The starting design was a 69-residue helical minibinder that sat against several surface loops of NrdI, a protein from Deinococcus radiodurans. Every structure and binding outcome described here was predicted by computer, not measured.

Target sequence: MLRLVYDSLTGNVRHFAETLAAELHVSPMRVQDPAPTDAYLLLTYTFGSGEVPASTRRLLTTHGHLLRGVVASGSYHWGHNFARAADVIAAEYRVPVVAKLNKGGTAADRAAVRRWLLHYAESAPPFPTSCTGEPTPWNAG

Starting binder: QRFSFLESLLPDRLAREFRSLMRRYRRGRASRAAVERMRERLRRRMVVPGGLSEAEFRRLFREGEEVAA

Structure prediction before any mutation:
């Protein structure tokens, strides 16, 4: 299953990520933790009217190649700019927007993200990718 | 605009507490000390490593006071 990496300023995203991780029996990583070495789902927030948080940007600059999807929190008060950080990241790194959360999100939001994660896992090998047949550029030829 | 940048970042319960306090303060029904306690409470939450700088927080809180008041 993808690693869960989250960035949270006021607790909205932390609560969502920790609750989701507990439901999946995994441990989430904070964006301040040592960077992920595997593919990950990013859960972040929107700063202002659509900005990607600086801490999230730092992670993506060095580890964007492992990003597989993005969830972003925002506020409905921003209208069409709601959770726009997700759209910015998705366009730049060519990954899907998995969900947009109002503040800390809902149980329905968690269910949707959980379903996406399980579907993603179904498309991956049932064993660690470091086994024979590892699909890396130098081995894929 | 009746909704501040600060309130958009806060969990809903805390955003409502902030707005309620500012409204009461403007009407003379809450003390300046209560406002300062809320300011410090939010500062502790947001001015942390990987979070806001002191200057960024100061700007956000000021804007929040102006909008909510």
């Amino acid at each position: 299953m993808l690693r869960l990496v989250y960035d949270s300023l006021t607790g909205n995203v932390r609560h969502f990520a920790e609750t989701l991780a507990a439901e999946l029996h995994v441990s989430p990583m904070r964006v301040q933790d040592p960077a992920p070495t595997d593919a990950y789902l990013l859960l972040t927030y929107t700063f202002g009217s659509g900005e990607v948080p600086a801490s999230t940007r730092r992670l993506l600059t060095t580890h964007g190649h492992l990003l597989r999807g993005v969830v972003a929190s925002g506020s409905y008060h921003w209208g069409h700019n709601f959770a726009r950080a997700a759209d910015v990241i998705a366009a730049e790194y060519r990954v899907p927007v998995v969900a947009k959360l109002n503040k800390g999100g809902t149980a329905a939001d968690r269910a949707a993200v959980r379903r996406w994660l399980l579907h993603y896992a179904e498309s991956a090998p049932p064993f660690p990718t470091s086994c024979t047949g590892e699909p890396t550029p130098w081995n894929a030829g | 605009q009746r909704f501040s940048f600060l309130e958009s970042l806060l969990p809903d319960r805390l955003a409502r507490e902030f707005r309620s306090l500012m409204r009461r303060y403007r009407r003379g029904r809450a003390s300046r000390a209560a406002v300062e306690r809320m300011r410090e409470r939010l500062r502790r939450r947001m001015v942390v490593p990987g979070g806001l700088s002191e200057a960024e927080f100061r700007r956000l809180f000021r804007e929040g006071e102006e909008v909510a008041a």

The binder's first helix and the residues flanking it made most of the interface. Binder F3 rested on target H77, while binder F5, S8 and L9 covered an aromatic patch formed by target F47 and W78. Binder L10 and P11 lay against target T10. Target K103 formed hydrogen bonds with the backbone of binder E7 and L10, and a salt bridge with binder D12. Farther along the chain, binder R45, M46 and L52 closed in around target L9, T10 and F47. This design was the initial reference, and any variant that scored above the reference took its place.

The first variant was F5Q/R45Q/P49D. Binder F5 had touched target F47, G48 and W78, binder R45 had hydrogen-bonded to the backbone of target T10, and binder P49 had only grazed target Q32. The variant scored above the start and became the reference. Both glutamines made less contact than their predecessors, but D49 formed salt bridges with target R14 and R30 and a backbone hydrogen bond to R30. Binder L60 also reached target F47. An acid suits a pair of arginines, though the gain could not be assigned to any one mutation.

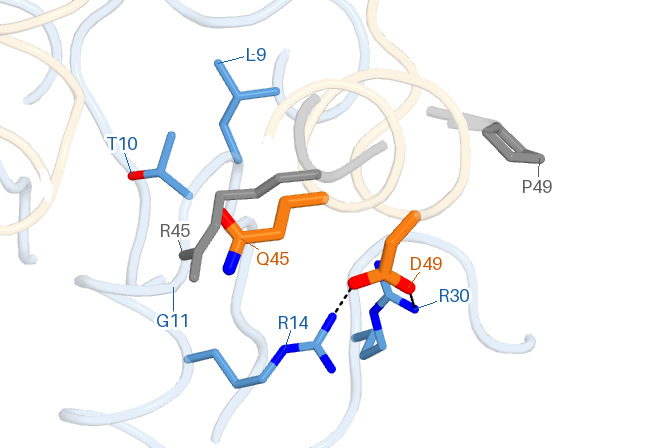
R45Q and P49D near target T10, R14 and R30, with old side chains in gray, new ones in orange and target residues in blue. Only one of the repeated predictions is pictured each time, with dashes for its possible hydrogen bonds; a bond that most other predictions lack is treated as absent in the text.

In the first helix, S8A removed a binder hydroxyl that had hydrogen-bonded to target W78. It scored level with the reference and was not kept. Alanine still leaned on W78, and its backbone bonded to target K103, suggesting that the hydroxyl was dispensable.

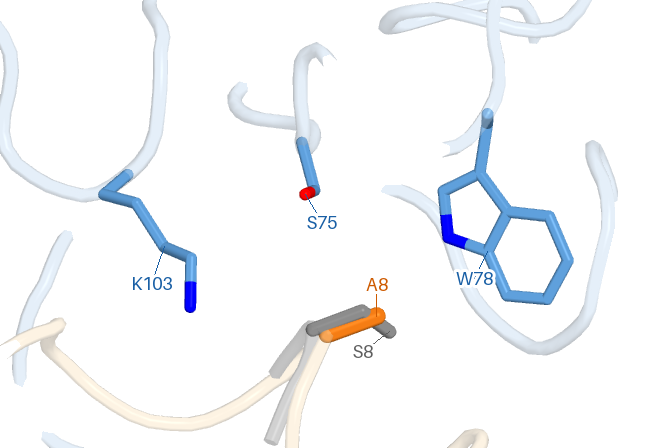
S8A beside target S75, W78 and K103.

D49E lengthened the third-helix acid that had paired with target R14 and R30. The result was about the same, so aspartate stayed. Glutamate found no stable partner, while binder Q5, L9 and D12 picked up contacts elsewhere. Either those made up the difference or the salt bridges had contributed little.

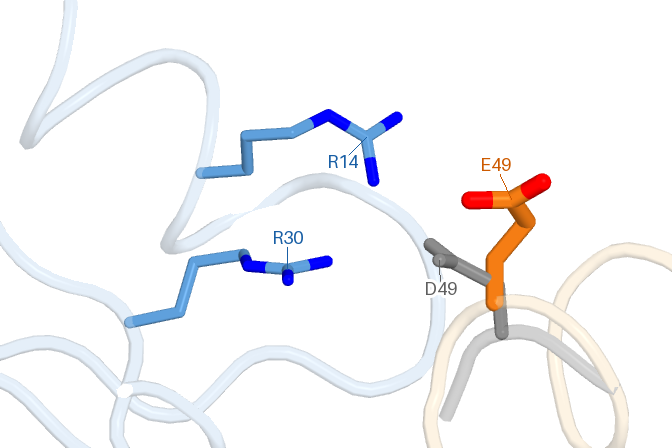
D49E with target R14 and R30.

Q5W/P11Q/M46V changed three contact points together. Binder Q5 had rested on target W78, the loop residue P11 on target T10 and N12, and the third helix's M46 on target L9 and T10. This variant scored far below the reference and was dropped. It could not be placed reliably on the target, so there were no new contacts to interpret. Losing proline's rigidity, putting a short branched valine in a helix or adding a bulky tryptophan could each have contributed.

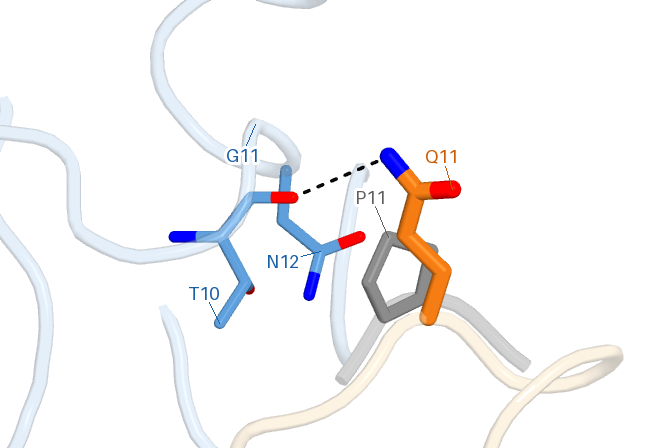
P11Q alongside target T10, G11 and N12.

With S8I, a larger, hydrophobic side chain replaced the serine bonded to target W78. The variant roughly tied with the reference and was set aside. Isoleucine lay against both target H77 and W78, while binder D49 lost its salt bridge to target R30. There seemed to be room at position 8, but no net benefit from filling it with nonpolar bulk.

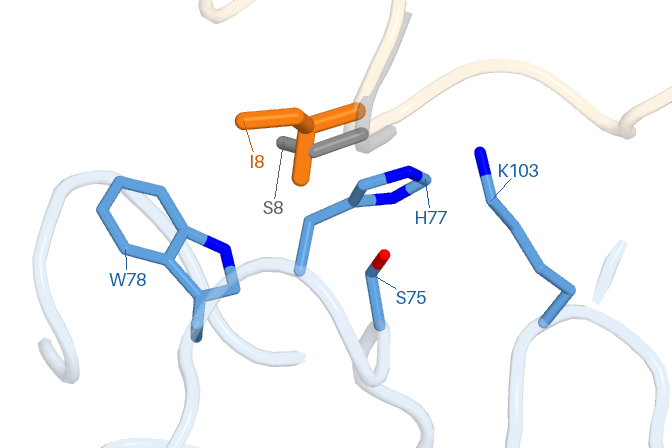
S8I among target S75, H77, W78 and K103.

L14E put a charge in the binder's second helix, where leucine had made no lasting contact with the target. Scoring slightly above the reference, it was carried forward. The glutamate only brushed target T10, so the contacts did not explain the small gain. A polar residue may simply have suited a position that buried little against the target.

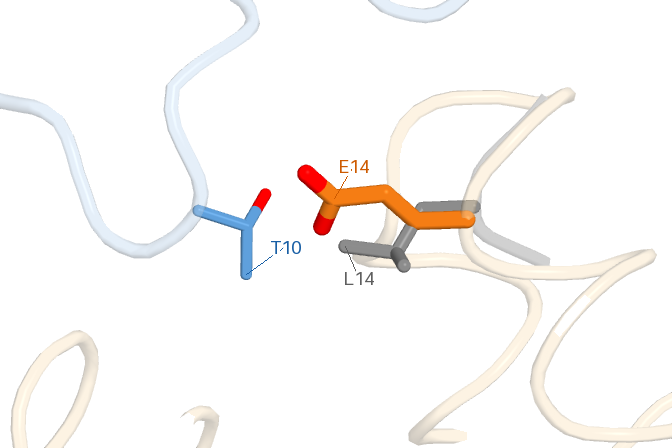
L14E and target T10.

P11D replaced the proline between the binder's first two helices, which had sat against target T10 and N12. It scored below the reference, and proline was retained. Aspartate made only glancing contact with target N12 and K103, and binder E56 came away from target F47. The proline ring probably offered both a compact packing surface and a restraint on the loop, neither of which aspartate could match.

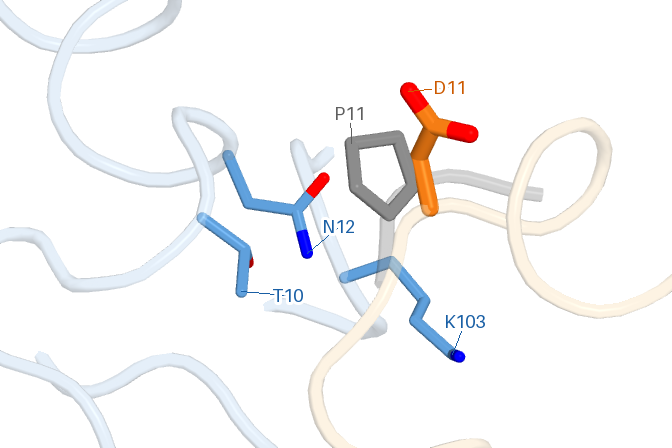
P11D next to target T10, N12 and K103.

S8A/P11D/Q45R combined that loop mutation with two others. Binder S8 had hydrogen-bonded to target W78, and in the current reference binder Q45 touched target T10 and bonded to its backbone. The combination scored on a par with the reference and was not adopted. Arginine made the same contacts as glutamine, alanine rested on W78, and aspartate again hardly engaged. Binder F3 and L9 gained contacts with target W78 and Y45, respectively. The accompanying mutations apparently offset the cost of P11D, though their separate shares were unclear.

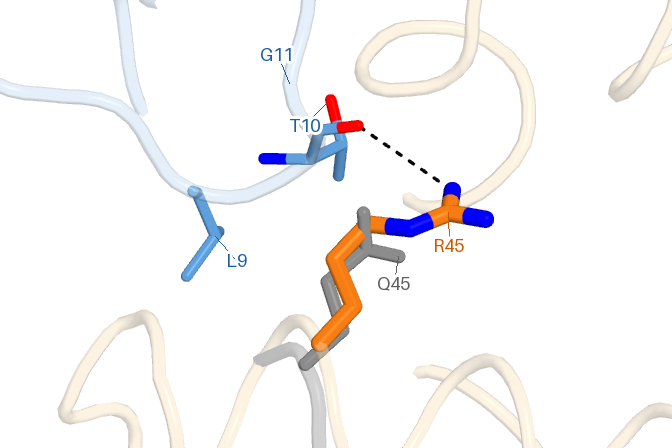
Q45R against target L9, T10 and G11.

Next came F3T/L9H/G50W. Binder F3 had lain on target H77, and binder G50 had skimmed target S8, L9 and Q32. Binder L9 had nestled against target L9 and F47, with backbone hydrogen bonds to target T10 and N12. The variant fell far below the reference and was discarded. No dependable bound arrangement emerged. Putting a polar histidine into a central hydrophobic contact was a plausible cause, but so were the loss of the phenylalanine ring and the added bulk at position 50.

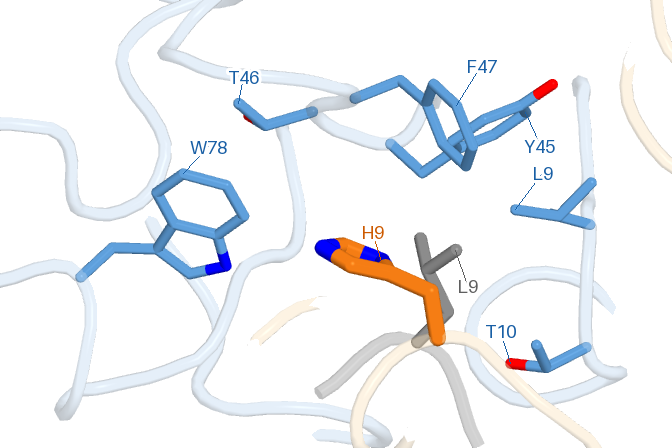
Binder L9H surrounded by target L9, T10, Y45, F47 and W78.

D49R reversed the charge of the binder residue paired with target R30. It scored neither above nor below the reference, which stayed as it was. Arginine sat close to the like-charged target R14 yet kept the backbone hydrogen bond to R30. Together with D49E, this suggested that the salt bridge, attractive as it looked, was not essential.

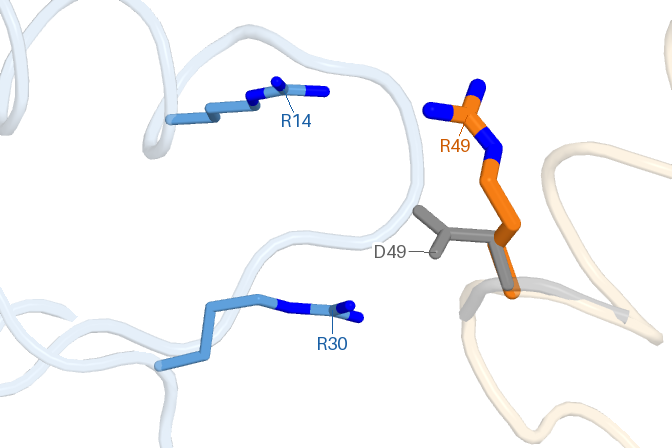
D49R near target R14 and R30.

M46F swapped a flexible side chain lying across target L9 and T10 for a rigid ring. This one came in below the reference and was not kept. Phenylalanine touched the same two residues, but other contacts gave way: binder S8 and D49 lost hydrogen bonds to target W78 and R30, and binder P11 lifted off target T10. The ring may have nudged the whole binder out of register, where methionine could bend to fit.

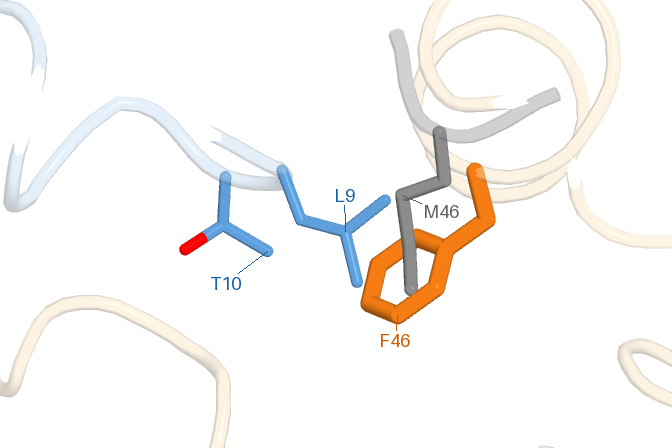
M46F beside target L9 and T10.

S8D placed an acid where the binder's serine had hydrogen-bonded to target W78. It scored slightly above the reference and replaced it. Aspartate hydrogen-bonded to target S75, H77 and W78 and fitted against the first two. A carboxylate can accept hydrogen bonds from several directions, which may account for the modest gain.

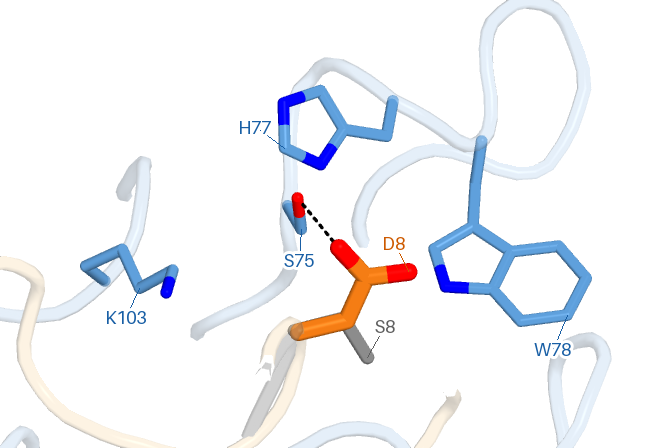
S8D with target S75, H77, W78 and K103.

D8A then removed the carboxylate that had linked target S75, H77 and W78. The variant was about even with the reference, so D8 remained. Alanine simply rested on W78, and binder D49 regained a salt bridge with target R14. Since alanine had now matched both serine and aspartate, any advantage from the hydrogen-bond network was probably small.

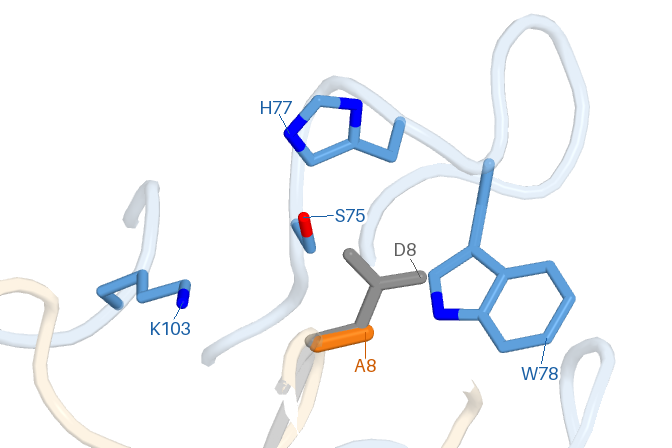
D8A facing target S75, H77, W78 and K103.

F3Y/D49W/G50Y introduced three large aromatic side chains. Binder F3 had contacted target H77, binder D49 had paired with target R30, and binder G50 had been just within reach of target S8, L9 and Q32. The variant scored below the reference and was dropped. Y3 stayed on H77, W49 lay on target R14, and Y50 spread across target S8 through G11 and R14. Meanwhile, binder D8 and L52 lost their packing against target H77 and F47. The added bulk may have displaced more useful contacts, although no mutation was isolated as the cause.

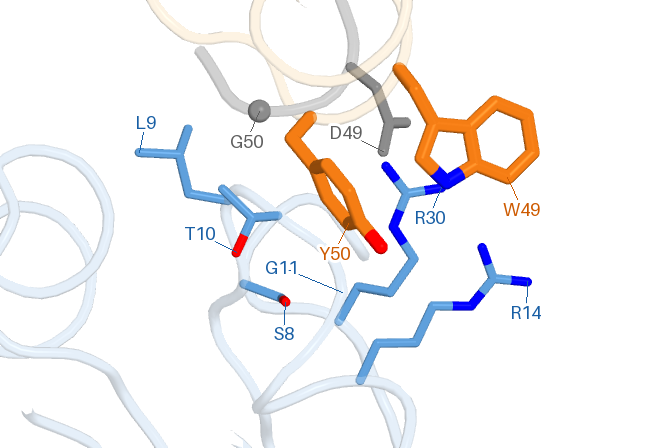
G50Y and D49W by target S8, L9, T10, G11, R14 and R30.

The best design overall carried F5Q/S8D/L14E/R45Q/P49D. It scored far above the starting design, and its interface was predicted with confidence.

Final binder: QRFSQLEDLLPDREAREFRSLMRRYRRGRASRAAVERMRERLRRQMVVDGGLSEAEFRRLFREGEEVAA

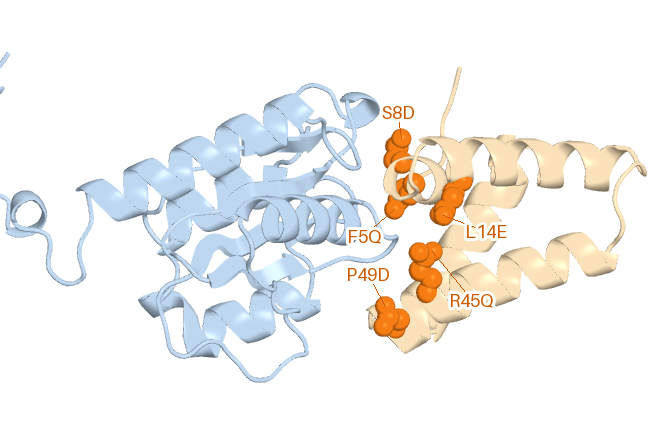
The final complex, with the target in pale blue, the binder in pale orange and side chains that differ from the start as orange spheres.

The predictions favored a binder that fitted closely around target L9, T10 and N12 while covering target F47. At the center were a leucine at binder position 9, a proline at 11 and a flexible methionine at 46, with glutamine or arginine at 45 bonding to the backbone of target T10. Binder L52, E56 and L60 gathered on target F47, and an aromatic ring at binder position 3 met target H77. Binder D12 and the backbone of E7 and L10 held target K103. Of these positions, only 11 and 46 were tested alone, so the case for the others rested largely on their modelled contacts.

Other binder positions were more forgiving. Aspartate at 8 had a slight edge over serine, though alanine did about as well. Glutamate was slightly preferred to leucine at 14, and position 49 accepted either charge. The predictions argued against an acid alone in place of P11 and against a rigid ring at 46. Less specifically, they disfavored combinations that replaced binder L9, changed P11 and M46 together, or crowded positions 49 and 50 with aromatics.